Scientist: The binder covers a surface of loops, helices and strands, with both hydrophobic and charged side chains, on a colicin D immunity protein domain-containing protein.

The target is: MTQGQDQVLSPLTTPDEVDQFLKDYPLAAVFKAGTCHKTMQGFGVLETFLQRYELPVGFIRVVDWRPASNHVAELTGLTHHSPQFILFKDGQAQYEVNNWDITPEALGPVFEQQVPQRSGAAQVDAGDSVEPYRQLMQAYLAGQLSDWAFQDQYVTMFRDDASLRSQREFELLSRLFGDPDAYHGGLHQLGAPQDRGDLKARVQSVLDQLG

The starting 65-residue minibinder is: PPESFRELSKEEQMRIIKDHAAYFERRFPGLFSGLSKYVAGAKTSEEQDKIIEDMADDIEDDLFR

The predicted pose of the binder on its target:
């Protein structure tokens, strides 16, 4: 069982459920999910923000809830995409981002400007928000962690991270994950054997650039 | 030899769909819980045609790009 998330993802399986969701939550998002690599990566990005920001998310699996997906397109006048992230305020679409464009650079400003931070995130001493990553990378390079222990701890730290993050920091920290185009890519696949090269060299490079 | 998911026989298309759904459900259960059961429940030719239509673009992009 995965822990560390307090957000609830609401499945929106019918047009009526979409309407009710948008009435229940004056600030909310709808996320359209395809069964595809792009969706895994875009949702992984979204999850990192949901750990730090309080935003109800209704999700629509396009394959089995097509009427709900069509209803969102009809309501908003937006072209359908999967994945698609749409921010709603008082039932009106305010922001849309789609496909491979669902990135930290796209979501960061929107969340920072329009979405309240979670209470716990606001109370966290953020000192140096990359320092735990530095320490983990240094421990690994010093031989204190196996490849497997490092990978597991790094992915867990990244997914649980409530810190606000610049585009540069997010890109550096996410660089240790595999090729985003690989079938098993995304935030949970770190250092795939064929595509990762030397893990220690990659970790050293990221550590050097964190400054 | 087929260069596209859409060129495959229906039997092969459904086998790939079931494998694809199972993979995503295992990797991202919060988002895909119940998807394997949904695709396995498509028993008639018409139900299968609908699922094939609904998943074809995603499978083309992921497996045949």
């Amino acid at each position: 069982m995965t822990q560390g998330q307090d957000q609830v993802l609401s499945p929106l399986t019918t047009p009526d459920e979409v309407d009710q969701f948008l009435k229940d939550y004056p600030l909310a998002a709808v996320f359209k999910a395809g069964t595809c690599h792009k969706t895994m990566q875009g949702f992984g990005v979204l999850e990192t923000f949901l750990q730090r920001y309080e935003l109800p998310v209704g999700f629509i699996r396009v394959v089995d809830w097509r009427p709900a997906s069509n209803h969102v397109a009809e309501l908003t006048g937006l072209t359908h995409h999967s994945p698609q992230f749409i921010l709603f305020k008082d039932g009106q679409a305010q922001y849309e981002v789609n496909n491979w464009d669902i990135t930290p650079e796209a979501l960061g400003p929107v969340f920072e400007q329009q979405v309240p931070q979670r209470s716990g995130a606001a109370q966290v001493d953020a000192g140096d928000s990359v320092e735990p990553y530095r320490q983990l990378m240094q421990a690994y390079l010093a031989g204190q962690l196996s490849d497997w222990a490092f990978q597991d701890q790094y992915v867990t730290m990244f997914r649980d991270d409530a810190s606000l993050r610049s585009q540069r920091e997010f890109e550096l920290l996410s660089r240790l994950f595999g090729d985003p185009d690989a079938y098993h890519g995304g935030l949970h696949q770190l250092g795939a054997p064929q595509d990762r090269g030397d893990l220690k060299a990659r970790v050293q490079s990221v550590l050097d650039q964190l400054g | 030899p087929p260069e596209s998911f859409r060129e495959l026989s229906k039997e092969e298309q459904m086998r790939i769909i079931k494998d694809h759904a199972a993979y995503f459900e295992r990797r991202f259960p919060g988002l895909f819980s119940g998807l394997s059961k949904y695709v396995a429940g498509a028993k008639t030719s018409e139900e299968q045609d609908k699922i094939i239509e609904d998943m074809a673009d995603d499978i083309e992009d992921d497996l045949f790009r």

Colleague: All structures and binding effects here are computed, not measured. Residues belong to the binder unless I call them the target's.

Scientist: Likewise. The first trial is Leu35Tyr+Asp58Gln+Leu63Met. Asp58 lies against the target's Gly34–Cys36 loop, hydrogen-bonding to its backbone; both leucines only graze the target. Would this help or hurt predicted binding?

Colleague: Hurt, greatly. No reliable pose emerges. Glutamine may fit that loop poorly, but its effect isn't isolated.

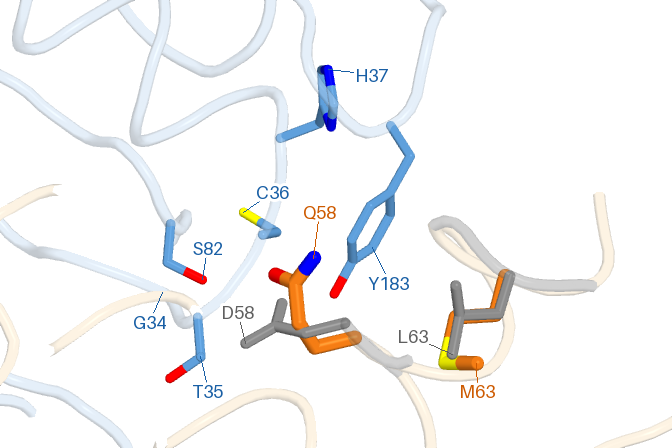
Asp58Gln+Leu63Met on the earlier pose, near target Thr35, Cys36 and Tyr183, with old side chains gray, new ones orange and target residues blue. Here and below, any dashes link polar atoms that lie close in one sampled model; only those that persist from model to model count as bonds in the text.

Scientist: Phe24 contacts target Thr35, Cys36 and Met40; Phe32 contacts target Gly34, Thr35 and Arg61. Where does Phe24Met+Phe32Ser stand against the running best?

Colleague: Far behind, as modelled. Met24 keeps those partners, but Ser32 hardly reaches the target, and Leu31 loses its backbone hydrogen bond to target Arg61. Removing the Phe32 ring may loosen the binder's loop.

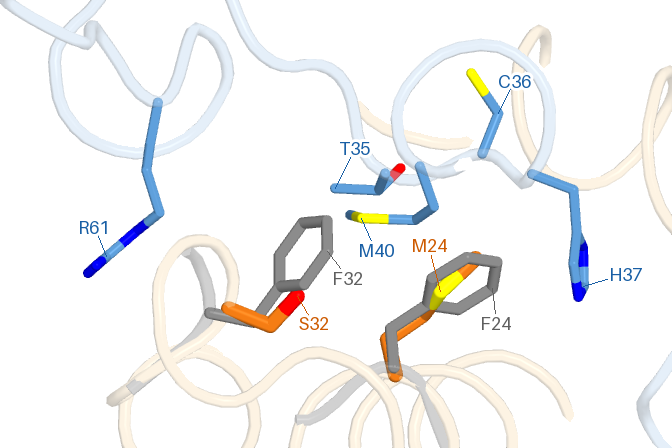
Phe24Met+Phe32Ser near target Thr35, Met40 and Arg61.

Scientist: Explain what Phe24Tyr+Ser33Phe+Leu35Ala does to binding. Besides Phe24's packing and Leu35's glancing contacts, it involves Ser33, whose backbone hydrogen-bonds to target Arg61.

Colleague: It severely impairs predicted binding. Without a trustworthy pose, contacts can't explain why.

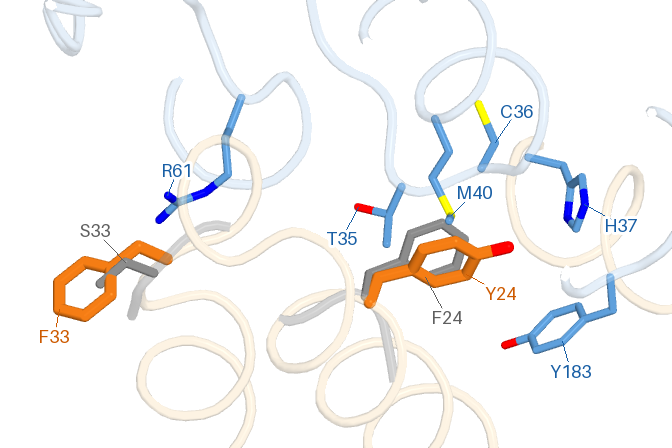
Phe24Tyr+Ser33Phe on the earlier pose, near target Met40 and Arg61.

Scientist: Leu31 rests on target Phe43 and Phe59, Tyr38 on target Asp64, and Asp58 on the target's Thr35 loop. Classify predicted binding with Leu31Phe+Tyr38Asn+Asp58Tyr: increased, decreased or unchanged?

Colleague: Sharply decreased, with no dependable placement. The new rings might crowd the interface.

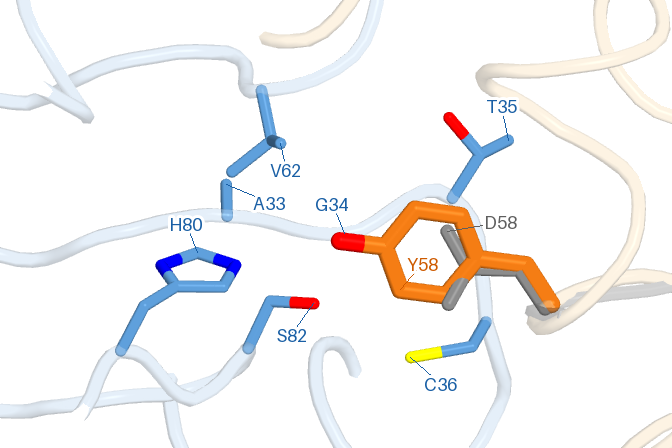
Asp58Tyr on the earlier pose, near target Gly34, Thr35 and Cys36.

Scientist: In the first helix, Ile17 has no steady target contact and Arg27 brushes target Met40. Would Ile17Val+Arg27Lys help or hurt?

Colleague: Help, the prediction says, so both mutations carry forward. Lys27 settles against target Met40 and hydrogen-bonds to target Arg159's backbone, while Tyr23 gains a hydrogen bond to target His37. Those contacts may explain it, though Val17 could contribute.

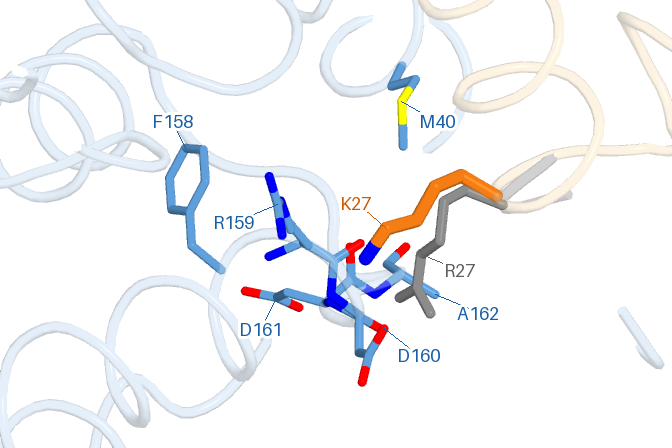
Arg27Lys near target Met40 and Arg159.

Scientist: Lys27Tyr+Asp54Tyr+Asp62Glu replaces that lysine and two third-helix aspartates. Asp54 salt-bridges target Arg66; Asp62 hydrogen-bonds to target His37. Where does this variant stand?

Colleague: Far behind the running best in predicted binding, and its pose is uncertain. Disrupted polar pairings are a plausible cause.

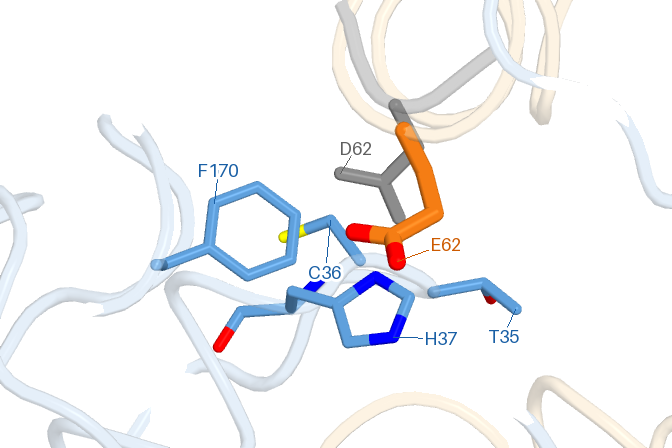
Asp62Glu on the earlier pose, near target Cys36 and His37.

Scientist: Tyr38, in the second helix, leans on target Asp64. What does Tyr38Leu do?

Colleague: It weakens predicted binding. Leucine still touches target Asp64, but tyrosine's ring and hydroxyl may suit that polar neighbor better. Arg26 also approaches target Arg159, possibly adding repulsion.

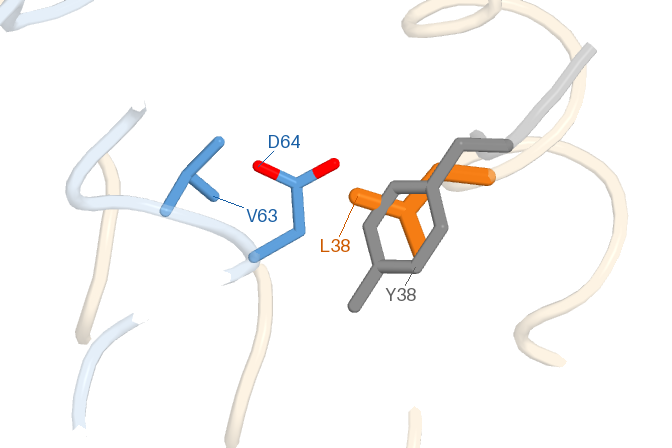
Tyr38Leu near target Val63 and Asp64.

Scientist: Arg15 has no lasting target contact, while Leu35 skims target Thr35, Arg61, Val63 and Asp64. How would you classify binding with Arg15Leu+Leu35Asp?

Colleague: Greatly decreased in the prediction, with no convincing pose. Asp35 might repel target Asp64 or unsettle the binder's fold.

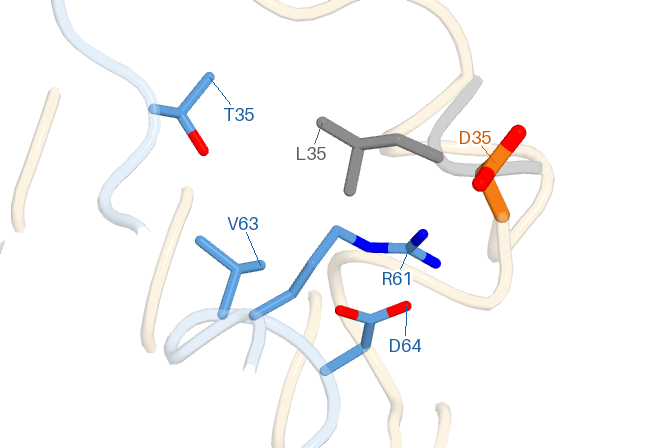
Leu35Asp on the earlier pose, near target Arg61, Val63 and Asp64.

Scientist: Ile51, in the third helix, has no consistent partner on the target. Would Ile51Leu help or hurt?

Colleague: It's predicted to help, and joins the running best. Leu51 just reaches target Val63, which Asp54 stops packing against, and Lys50 nears the like-charged target Arg66. These contacts don't readily explain the gain.

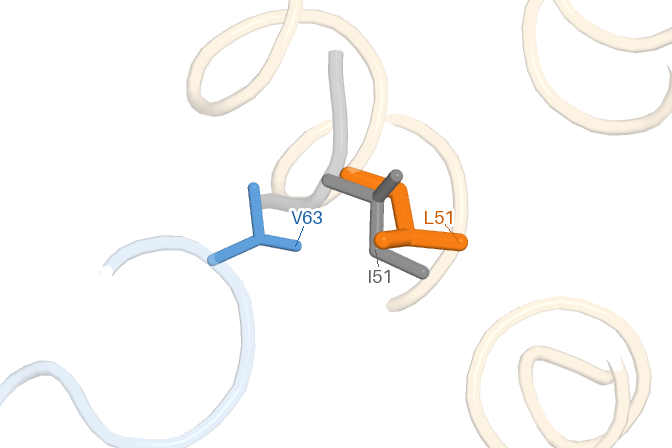
Ile51Leu near target Val63.

Scientist: Loop residue Phe28 contacts target Met40, Phe43 and Glu47. Gly30 grazes target Leu9 and Phe59, and Asp57 makes no steady contact. Where does Phe28Met+Gly30Phe+Asp57Glu stand?

Colleague: Ahead in predicted binding, so all three stay. The pose shifts: Phe30 covers target Met1, Leu9 and Phe59, Met28 retains target Met40 and Phe43, and Glu57 remains unengaged. Burying more hydrophobic surface probably helps, though no mutation earns individual credit.

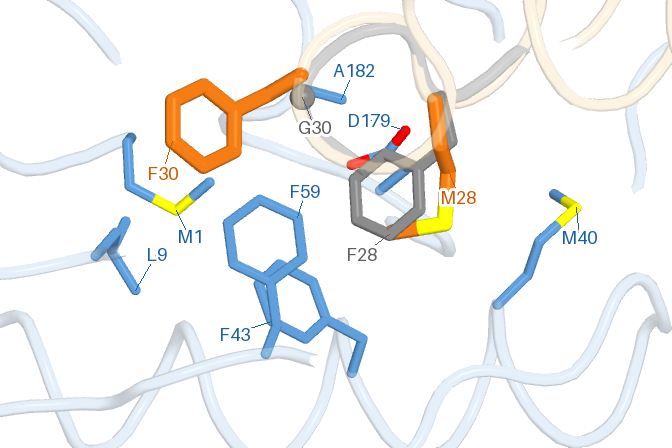
Phe28Met+Gly30Phe near target Leu9, Met40, Phe43 and Phe59.

Scientist: Explain the effect of Leu31Tyr+Phe32Met+Leu35Gly. Leu31 meets target Phe43 and Phe59, Phe32 meets target Gly34, Thr35 and Arg61, and Leu35 touches only lightly.

Colleague: Modelled binding suffers badly. In a shifted pose, Tyr31 keeps its partners, but Met32 makes only faint contact and Met28 leaves target Phe43. Lost aromatic packing may be responsible, and glycine could loosen the second helix.

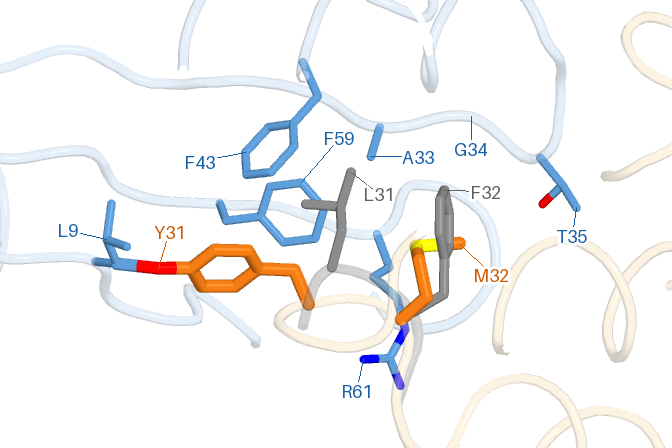
Leu31Tyr+Phe32Met near target Thr35, Phe43, Phe59 and Arg61.

Scientist: Asp62 sits against target Cys36 and His37, hydrogen-bonding to the histidine's backbone and side chain. With Asp62Gln, is binding increased, decreased or unchanged?

Colleague: Much decreased, as computed. Gln62 keeps the backbone bond but loses the side-chain one. The pose moves, and Asp61's salt bridge to target Lys38 breaks. That histidine may prefer a carboxylate to a longer, neutral amide.

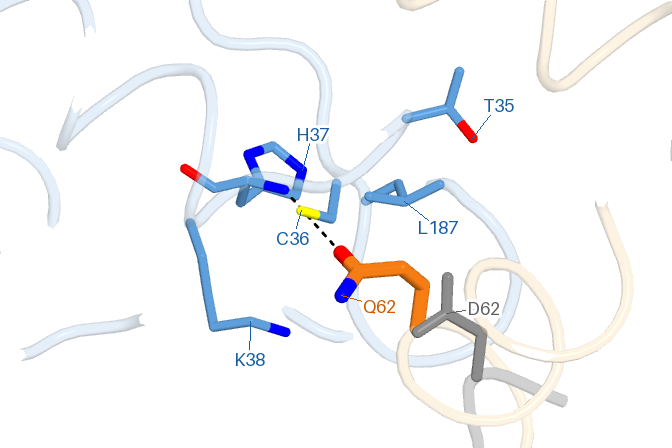
Asp62Gln near target Cys36, His37 and Lys38.

Scientist: Leu31Lys+Asp62Glu changes that same aspartate, plus the leucine on target Phe43 and Phe59. Would it help or hurt?

Colleague: It's expected to hurt considerably. Glu62 preserves the contacts and Lys31 adds a salt bridge to target Glu47, but the binder shifts and Phe30 leaves target Leu9 and Phe59. Burying charge in a hydrophobic patch is probably costly; glutamate's extra length may matter too.

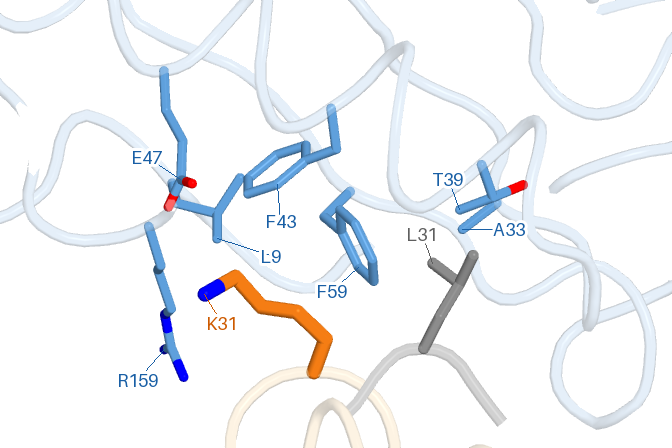
Leu31Lys near target Phe43, Glu47 and Phe59.

Scientist: Phe24 now spans target Thr35, Cys36, His37 and Met40. Where does Phe24Ser stand against the running best?

Colleague: Far behind, by prediction. Serine scarcely reaches target Thr35 and Met40, and the pose changes, suggesting that this site needs hydrophobic bulk.

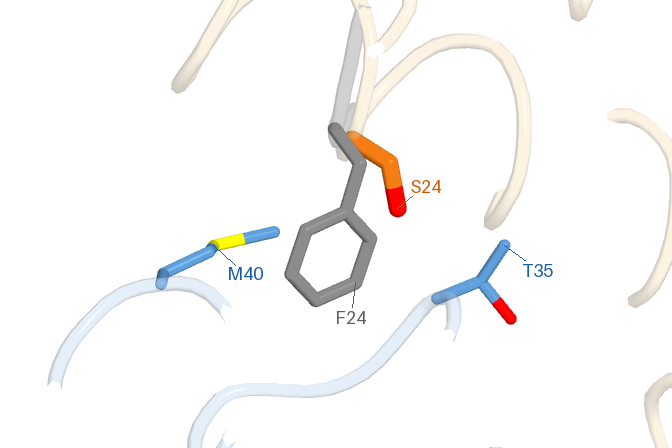
Phe24Ser near target Thr35 and Met40.

Scientist: Phe32 still lies across target Gly34, Thr35 and Arg61. What does Phe32Val do to binding?

Colleague: It strongly impairs modelled binding. Valine keeps only target Arg61, the binder shifts, and Leu31's backbone hydrogen bond disappears. Hydrophobicity apparently isn't enough without the ring's reach.

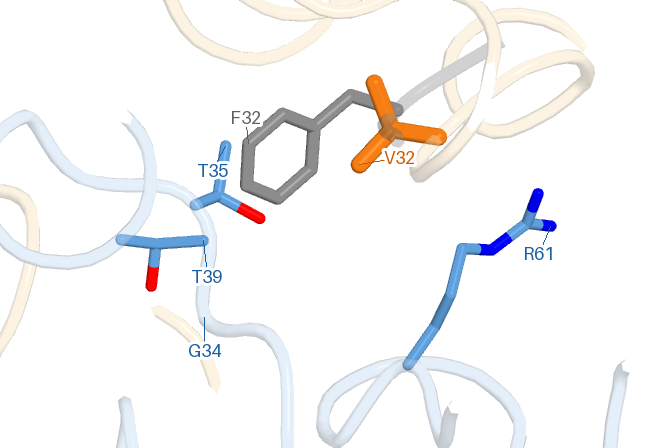
Phe32Val near target Gly34, Thr35 and Arg61.

Scientist: Which design is best overall?

Colleague: The one carrying Ile17Val+Arg27Lys+Phe28Met+Gly30Phe+Ile51Leu+Asp57Glu. It's predicted to bind far better than the start, with a confidently modelled interface.

Its sequence is: PPESFRELSKEEQMRIVKDHAAYFERKMPFLFSGLSKYVAGAKTSEEQDKLIEDMAEDIEDDLFR

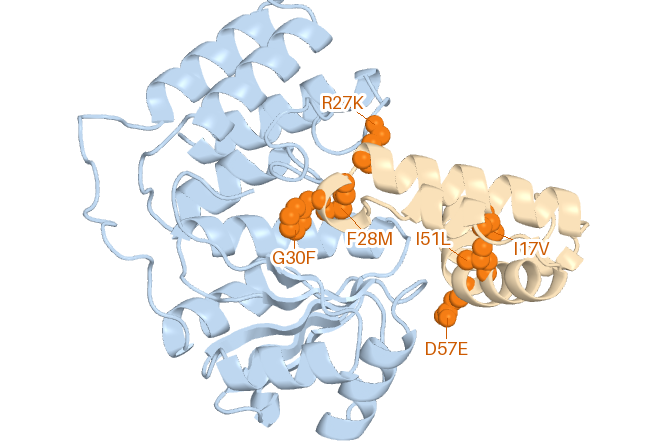
The final complex, with the target pale blue, the binder pale orange and mutated side chains as orange spheres.

Scientist: So what does this target want from a binder?

Colleague: The predictions favor Phe24 and Phe32 around the target's Thr35 loop, Asp62 at target His37, Tyr38 beside target Asp64, and leucine at binder position 51. Single mutations support each choice.

Combined mutations suggest hydrophobic Met28, Phe30 and Leu31 over target Leu9, Met40, Phe43 and Phe59, with Lys27 alongside and a compact Asp58 against target Thr35. The best model also keeps backbone hydrogen bonds to target Arg61, and salt bridges from Asp54 and Asp61 to target Arg66 and Lys38.

The predictions argue against shrinking Phe24 or Phe32, against swapping Asp62 for glutamine and, less certainly, against putting charge at binder position 31 or replacing Leu35.